Substitutions in a nanobody against an invasion associated locus B family protein

The surface this nanobody covers is a patch of beta strands and adjoining loops, where hydrophobic side chains lie beside polar and acidic ones. It belongs to an invasion associated locus B family protein from Xanthobacteraceae. All structures and effects on binding described here are computed, and none has been tested experimentally.

Target sequence: MPRLLFPLLALLAFTLPAAAQQKMTWHASETDQGGALVFGVPDTEEVAIFFLCDKGSEEIIVQPMIGTKGLAKDAAARAILTAGSVSRTFAGKAVADEDGGAVNVEAKGKMADLKALAKGGKQLTIETKGAKRQVTLDGAAAAVAQFETACKAK

Starting nanobody sequence: QVQLQESGGGLVQPGGSLRLSCAASGFTFSDLKMSWVRQAPGEGREWVSDIYTFIGLIFYADSVKGRFTIARDNVKNTLYLLMDSLKSDDTAVYYCARSVGSVYPGSLDFDHWGQGTQVTVSS

Structure prediction before any mutation:
């Protein structure tokens, strides 16, 4: 009486692929209204810092997204950006995030200071009260040049 | 001719969810700021959210942070608003809009907007 031969069930060792690596990059856009410059992962909430300008303005918005500690909404605040020997302080105010009470600094500055920082070294240190983050400047000079073009467009 | 057509509105219970769409024609998404704006009966327009369509920089009004998600598909020229945890205060006509005048978030200075889609949140 032949016995039923059960094939040995091959155990499929299936590995999930690593999640697609999301890489923060410096990227800029030019619009009819002016410009935007971001260090972050496009299409996500992963933004370390962004910059905005209106067309024809030398003033830029500088907003680190690294948080802060001990600042109330609307309090005077500053962001300090350092690249090598280049250090610039941007004055502004604390702005609040409704969801977690996260507080960021919204500051203003000049294109010339951003340009100096982009050429200051290999790393940018971003500091607000109670928060500090270091990011690469790889790709920053090219993105800042695109951003400047957008800000100066006629 | 630039056109924006909203859809996906409807009647929903508090705590419910909706997905709004805005089909754009007559231009392609590029480095534009696109927006959602709402208007409740008898009220002025209220800014809801901005997206810079190419670079993906996103902003929300405080009243909707954590509940609403703006998104887009640049290939389909379509803007989205995903609305979760809806409240009666979210009842409004929702418009998508194309910005002019300022790159800054929260502006109501638009050159085009659609006919709107009604969202009603009622128990």

Residues are numbered sequentially along each chain, not by an antibody scheme. Of the binder's three recognition loops, CDR1 sets D31 against target T31. In CDR2, I55 lies on target H27, S29 and V38, while binder L57 and F59 meet target F50. In CDR3, V103 rests on target Q33 and L52, and binder Y104 on target I61. Binder framework residue R72 forms a salt bridge with target D43.

Each round makes substitutions in the best binder so far, called the parent sequence, and is judged against it.

Round 1 combines I55Y in CDR2 with S99L in CDR3, and binding is expected to decrease. Tyrosine puts a large ring where isoleucine fits against target H27, S29 and V38, while leucine enlarges a serine that only grazes target Q33. The variant cannot be placed reliably on the target, and either substitution could be responsible.

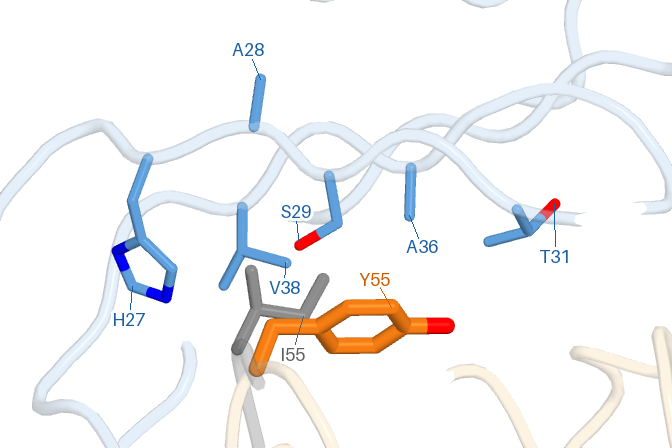
I55Y beside target H27, S29 and V38, with the old side chain gray, the new one orange and target residues blue. Here and below, any dashes link polar atoms that lie close in one sampled model; the discussion ignores those that don't recur across predictions.

Round 2 pairs F59P with V103I and is predicted to destabilize the complex. Proline removes the ring that meets target F50 and constrains the CDR2 backbone. Isoleucine adds a carbon where valine already reaches target Q33 and L52. Lost packing or crowding could explain the result, but no dependable structure emerges to distinguish them.

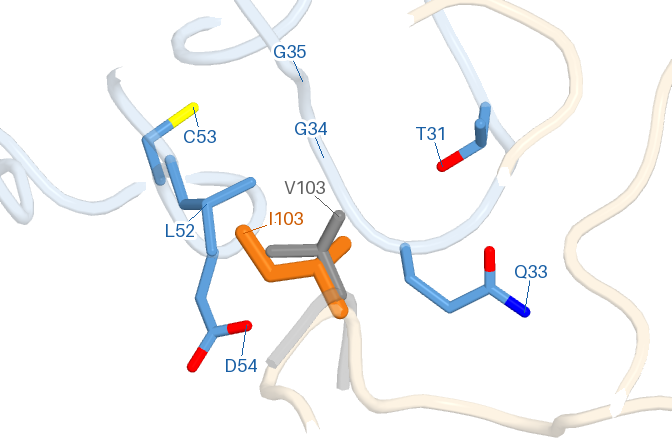
V103I overlaid on the parent's pose, near target Q33, G34 and L52.

Round 3 introduces L57I and F59A, and the variant is predicted to bind worse than the parent sequence. Binder L57 normally contacts target V38 and F50, with binder F59 also against F50. Moving one side chain's branch and removing the other's ring plausibly thins this hydrophobic cluster, although the variant's placement is uncertain.

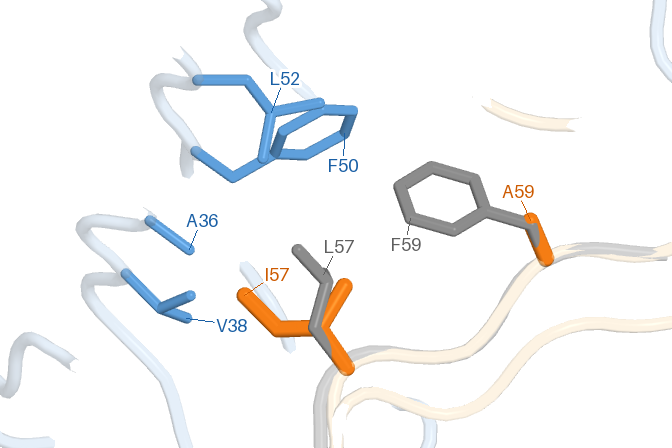
L57I and F59A overlaid on the parent's pose, near target V38, F50 and L52.

Round 4 makes V100S, which seems not to matter for modeled binding. Valine and serine both only brush target Q33, so this CDR3 position appears to accept either a small hydrophobic or a small polar side chain. The parent sequence keeps valine.

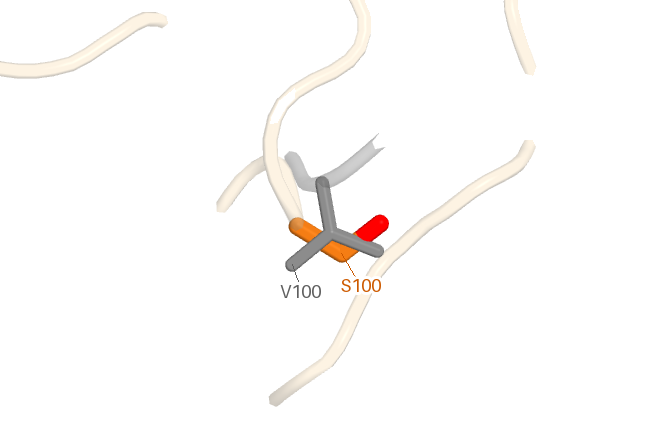
V100S with the earlier binder overlaid on the new pose and no target residue near enough to draw.

Round 5 tests S99L alone, and it is computed to lower affinity. Leucine is therefore harmful without I55Y, whose own effect in round 1 stays unknown. Serine's marginal contact with target Q33 does not explain the loss, and the variant has no trustworthy bound structure. An effect on the shape of CDR3 is one possibility.

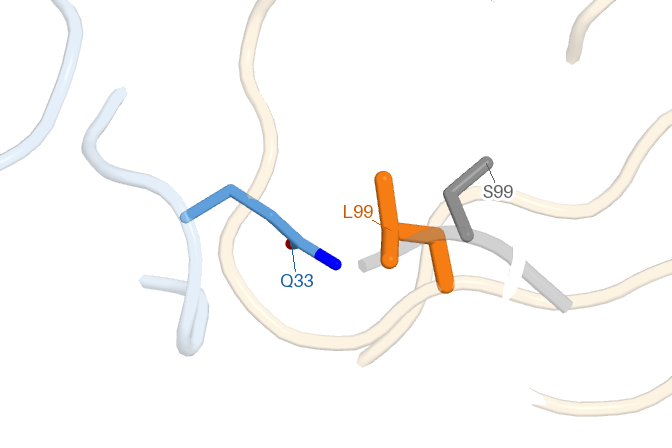
S99L overlaid on the parent's pose, beside target Q33.

Round 6 brings S99R and Y104D, which together weaken the predicted association. Binder position 99 again grows larger, while position 104 trades a ring lying on target I61 for a short acid. Aspartate would cover that hydrophobic residue poorly, but the new contacts are unresolved and the two effects cannot be separated.

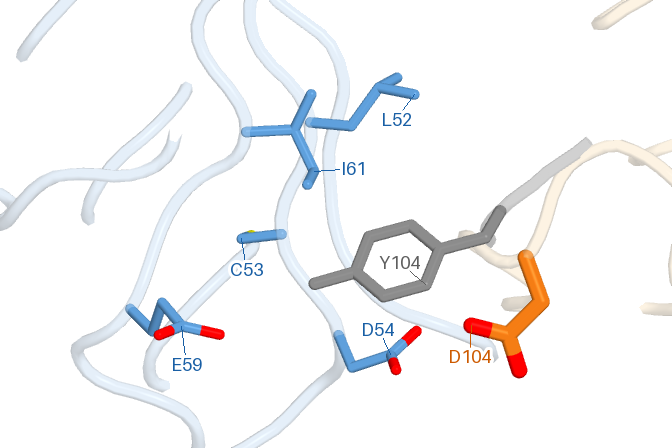
Y104D overlaid on the parent's pose, near target D54, E59 and I61.

With S102H in round 7, binding is expected to increase. The CDR3 serine skims target Q33 and the histidine skims target D54, so direct contact explains little. The gains lie elsewhere: the backbone of binder F54 hydrogen bonds to target S29, and binder D31 bonds to the backbone of target D32, although this brings two negative charges close. Histidine may help indirectly by changing how the loops settle. S102H enters the parent sequence.

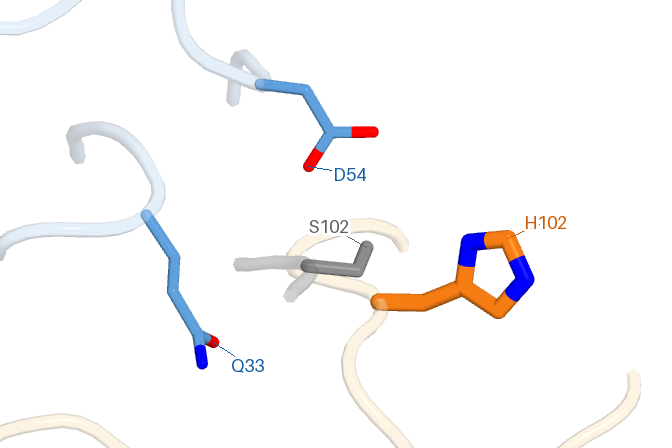
S102H with target Q33 and D54.

Round 8 makes I55S, predicted to destabilize the complex greatly. In the parent sequence, this isoleucine now spans target H27, A28, S29 and A36. Serine is probably too small and polar to cover that strand surface, and the variant finds no convincing position on the target.

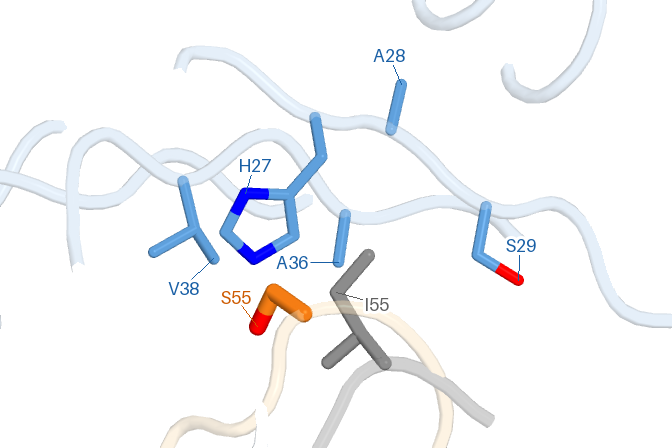
I55S overlaid on the parent's pose, near target H27, A28, S29 and A36.

Round 9 combines G56R and G106L, and the prediction is much worse binding. Binder G56 makes a backbone-to-backbone hydrogen bond with target D43, whereas binder G106 has no lasting contact. Glycine permits close approaches and backbone angles that other residues resist, so either replacement might distort its loop. No reliable complex is available to show which.

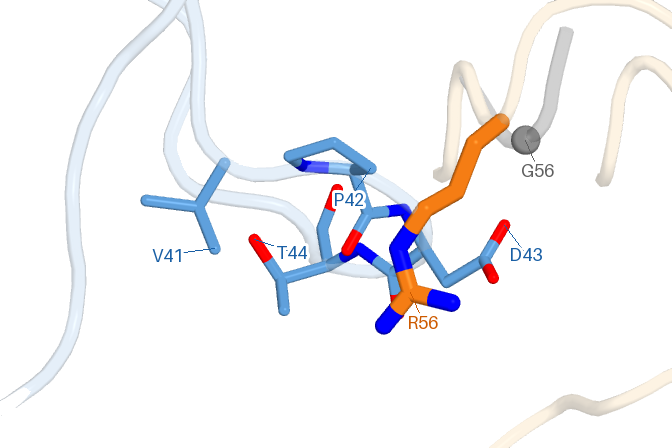
G56R overlaid on the parent's pose, near target P42, D43 and T44.

Round 10 combines Y104I and G106T, which seem to help modeled binding greatly. Tyrosine contacts target C53, D54 and I61. Isoleucine keeps these, adds target L52, and hydrogen bonds through its backbone to target D54. Elsewhere, binder V103 reaches target G34, binder F54 reaches target G35, and the backbone of binder D31 bonds to target T31.

A compact, branched side chain may let CDR3 sit closer to the strands. Threonine, like the glycine it replaces, makes no persistent contact, but it could shape the loop, so the credit belongs to the pair. Both join the parent sequence.

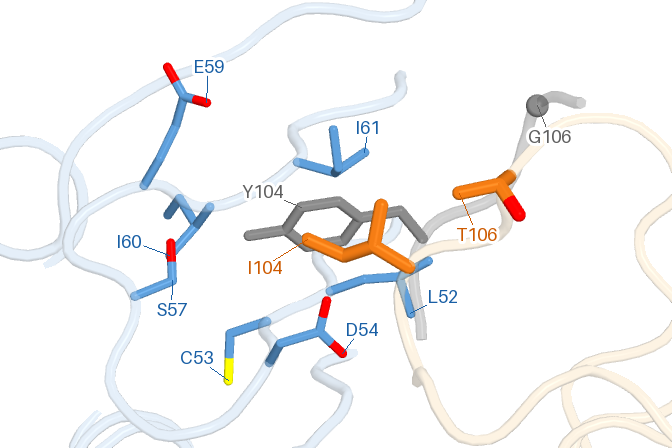
Y104I and G106T with target L52, C53, D54 and I61.

Round 11 makes I104F, computed to lower affinity sharply. Phenylalanine still touches target D54 and I61, but loses target L52 and C53 along with the backbone hydrogen bond to D54. The bond from binder D31 to target T31 also disappears. Because binder T106 is unchanged, this isolates position 104 and suggests that isoleucine's shape matters beyond simple hydrophobicity.

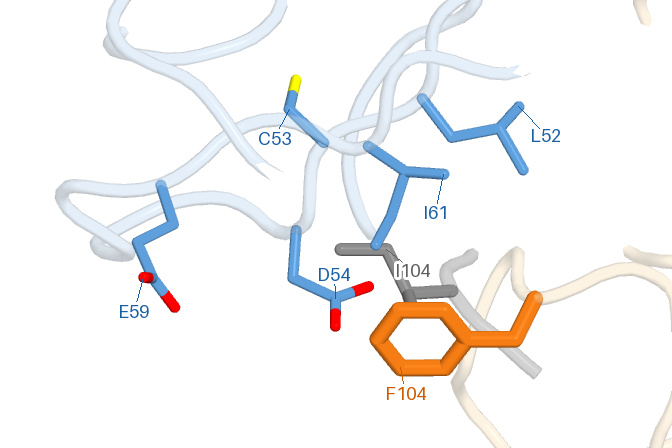
I104F with target L52, C53, D54 and I61.

Round 12 pairs D31N with I55V, greatly weakening the predicted association. Asparagine removes the like-charge pairing with target D32, bonds to it backbone to backbone, and touches target E30 and T31. Valine gains a backbone hydrogen bond to target H27 but gives up target S29 and A36.

The binder also shifts. Its P105 reaches target F50, but its Y52 leaves target L52, and its F54 loses both the bond to target S29 and contact with target T31. Two conservative substitutions can thus rearrange an interface, apparently at a cost greater than any relief from repulsion.

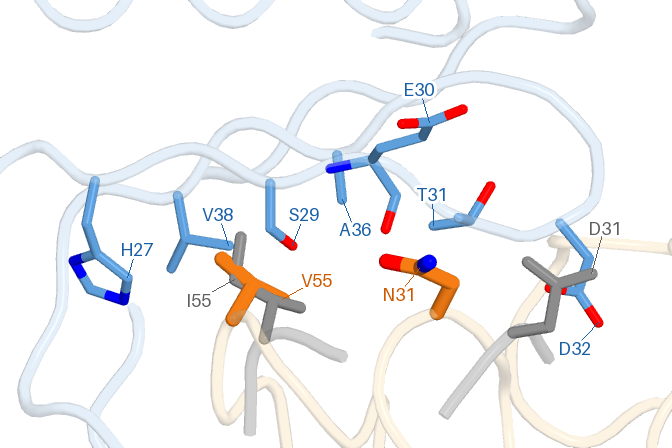
I55V and D31N with target H27, S29, T31, D32 and V38.

With D31S and I58T in round 13, binding is expected to fall steeply. Binder D31 hydrogen bonds with target T31 and D32, and binder I58 lies against target D43 and T44. Smaller replacements may loosen the hold on both target loops, but the bound arrangement is too uncertain to blame either one.

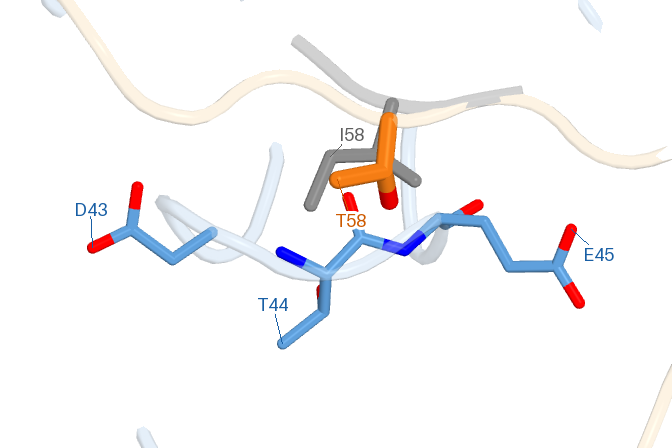
I58T overlaid on the parent's pose, near target D43, T44 and E45.

Round 14 makes F54Y, predicted to destabilize the complex severely. This CDR2 phenylalanine nestles against target S29, T31, G35 and A36. Tyrosine adds only a hydroxyl, yet no credible pose results. The ring may sit too snugly to admit another atom, particularly one that needs a hydrogen bond partner.

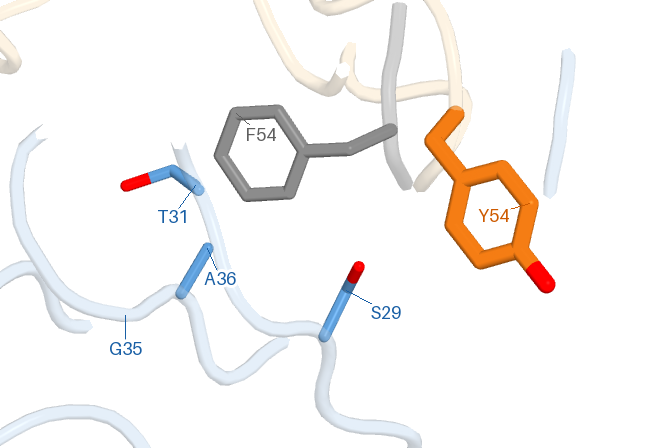
F54Y with target S29, T31, G35 and A36.

Round 15 introduces S30G and G56F, and the variant is predicted to bind far worse, with no well-defined placement. Binder S30 has only glancing contact with target T31, whereas binder G56 holds the backbone bond to target D43. The bulky ring is the likelier culprit, although a more flexible CDR1 could contribute.

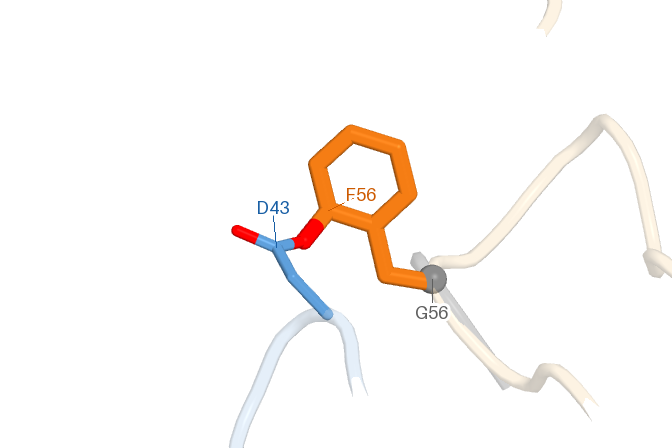
G56F beside target D43.

Round 16 combines H102S with I104F, which seem to hurt modeled binding. Phenylalanine again loses target L52, C53 and the backbone bond to D54. Binder V103 also leaves target Q33 and G34, and binder D31 loses its bond to target T31. The restored serine, however, hydrogen bonds to target D54, which may explain why the decline is milder than with I104F alone. Histidine's advantage therefore appears to depend on its neighbors.

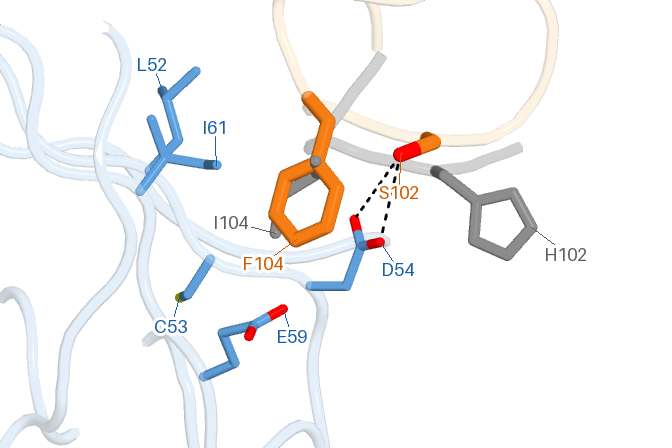
I104F and H102S with target L52, C53, D54 and I61.

Round 17 makes G56A, computed to lower affinity drastically. A single added methyl group leaves the binder without a reliable position on the target. The backbone bond to target D43 probably depends on glycine's size or flexibility, which also fits the losses with arginine and phenylalanine here.

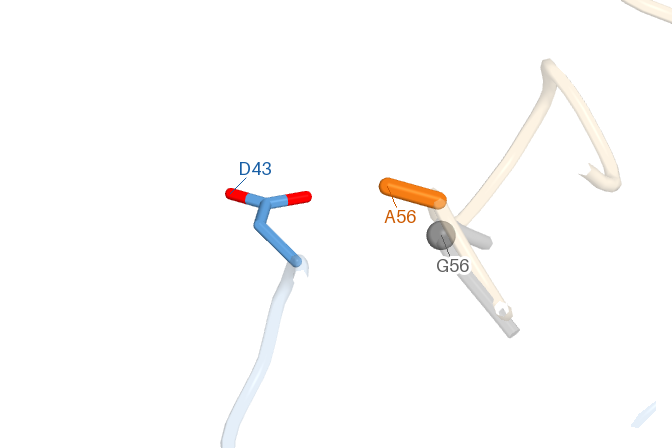
G56A beside target D43.

The best design is the parent sequence from round 10, carrying S102H, Y104I and G106T. It has a confidently modeled interface and is predicted to bind far better than the starting nanobody.

Final sequence: QVQLQESGGGLVQPGGSLRLSCAASGFTFSDLKMSWVRQAPGEGREWVSDIYTFIGLIFYADSVKGRFTIARDNVKNTLYLLMDSLKSDDTAVYYCARSVGHVIPTSLDFDHWGQGTQVTVSS

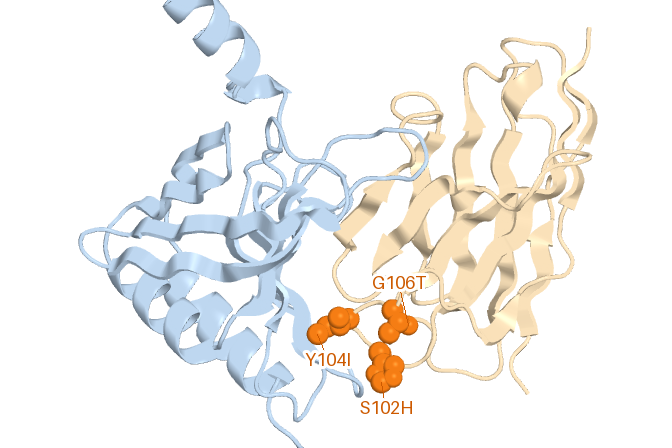
The whole final complex, with the target pale blue, the binder pale orange and the side chains changed from the start as orange spheres.

For this target, the predictions favor a closely fitted, hydrophobic CDR2. They prefer phenylalanine at binder position 54 over target G35 and A36, isoleucine at 55 across target H27 to S29, and glycine at 56 for the backbone bond to target D43. Binder L57 and F59 cover target F50, binder I58 meets target D43 and T44, and binder D31 holds target T31 and D32, although these are tested only in paired substitutions. The salt bridge from binder R72 to target D43 persists but is never probed.

In CDR3, the predictions favor compact, branched side chains, with binder V103 and I104 against target L52 and their backbones bonded to target D54. Binder H102 and T106 accompany them, perhaps as indirect support. The models argue against an aromatic ring at binder position 104, leucine at 99, tyrosine at 54, serine at 55 and even a small side chain at 56. On this surface, they appear to reward close fit and backbone hydrogen bonding more than added bulk.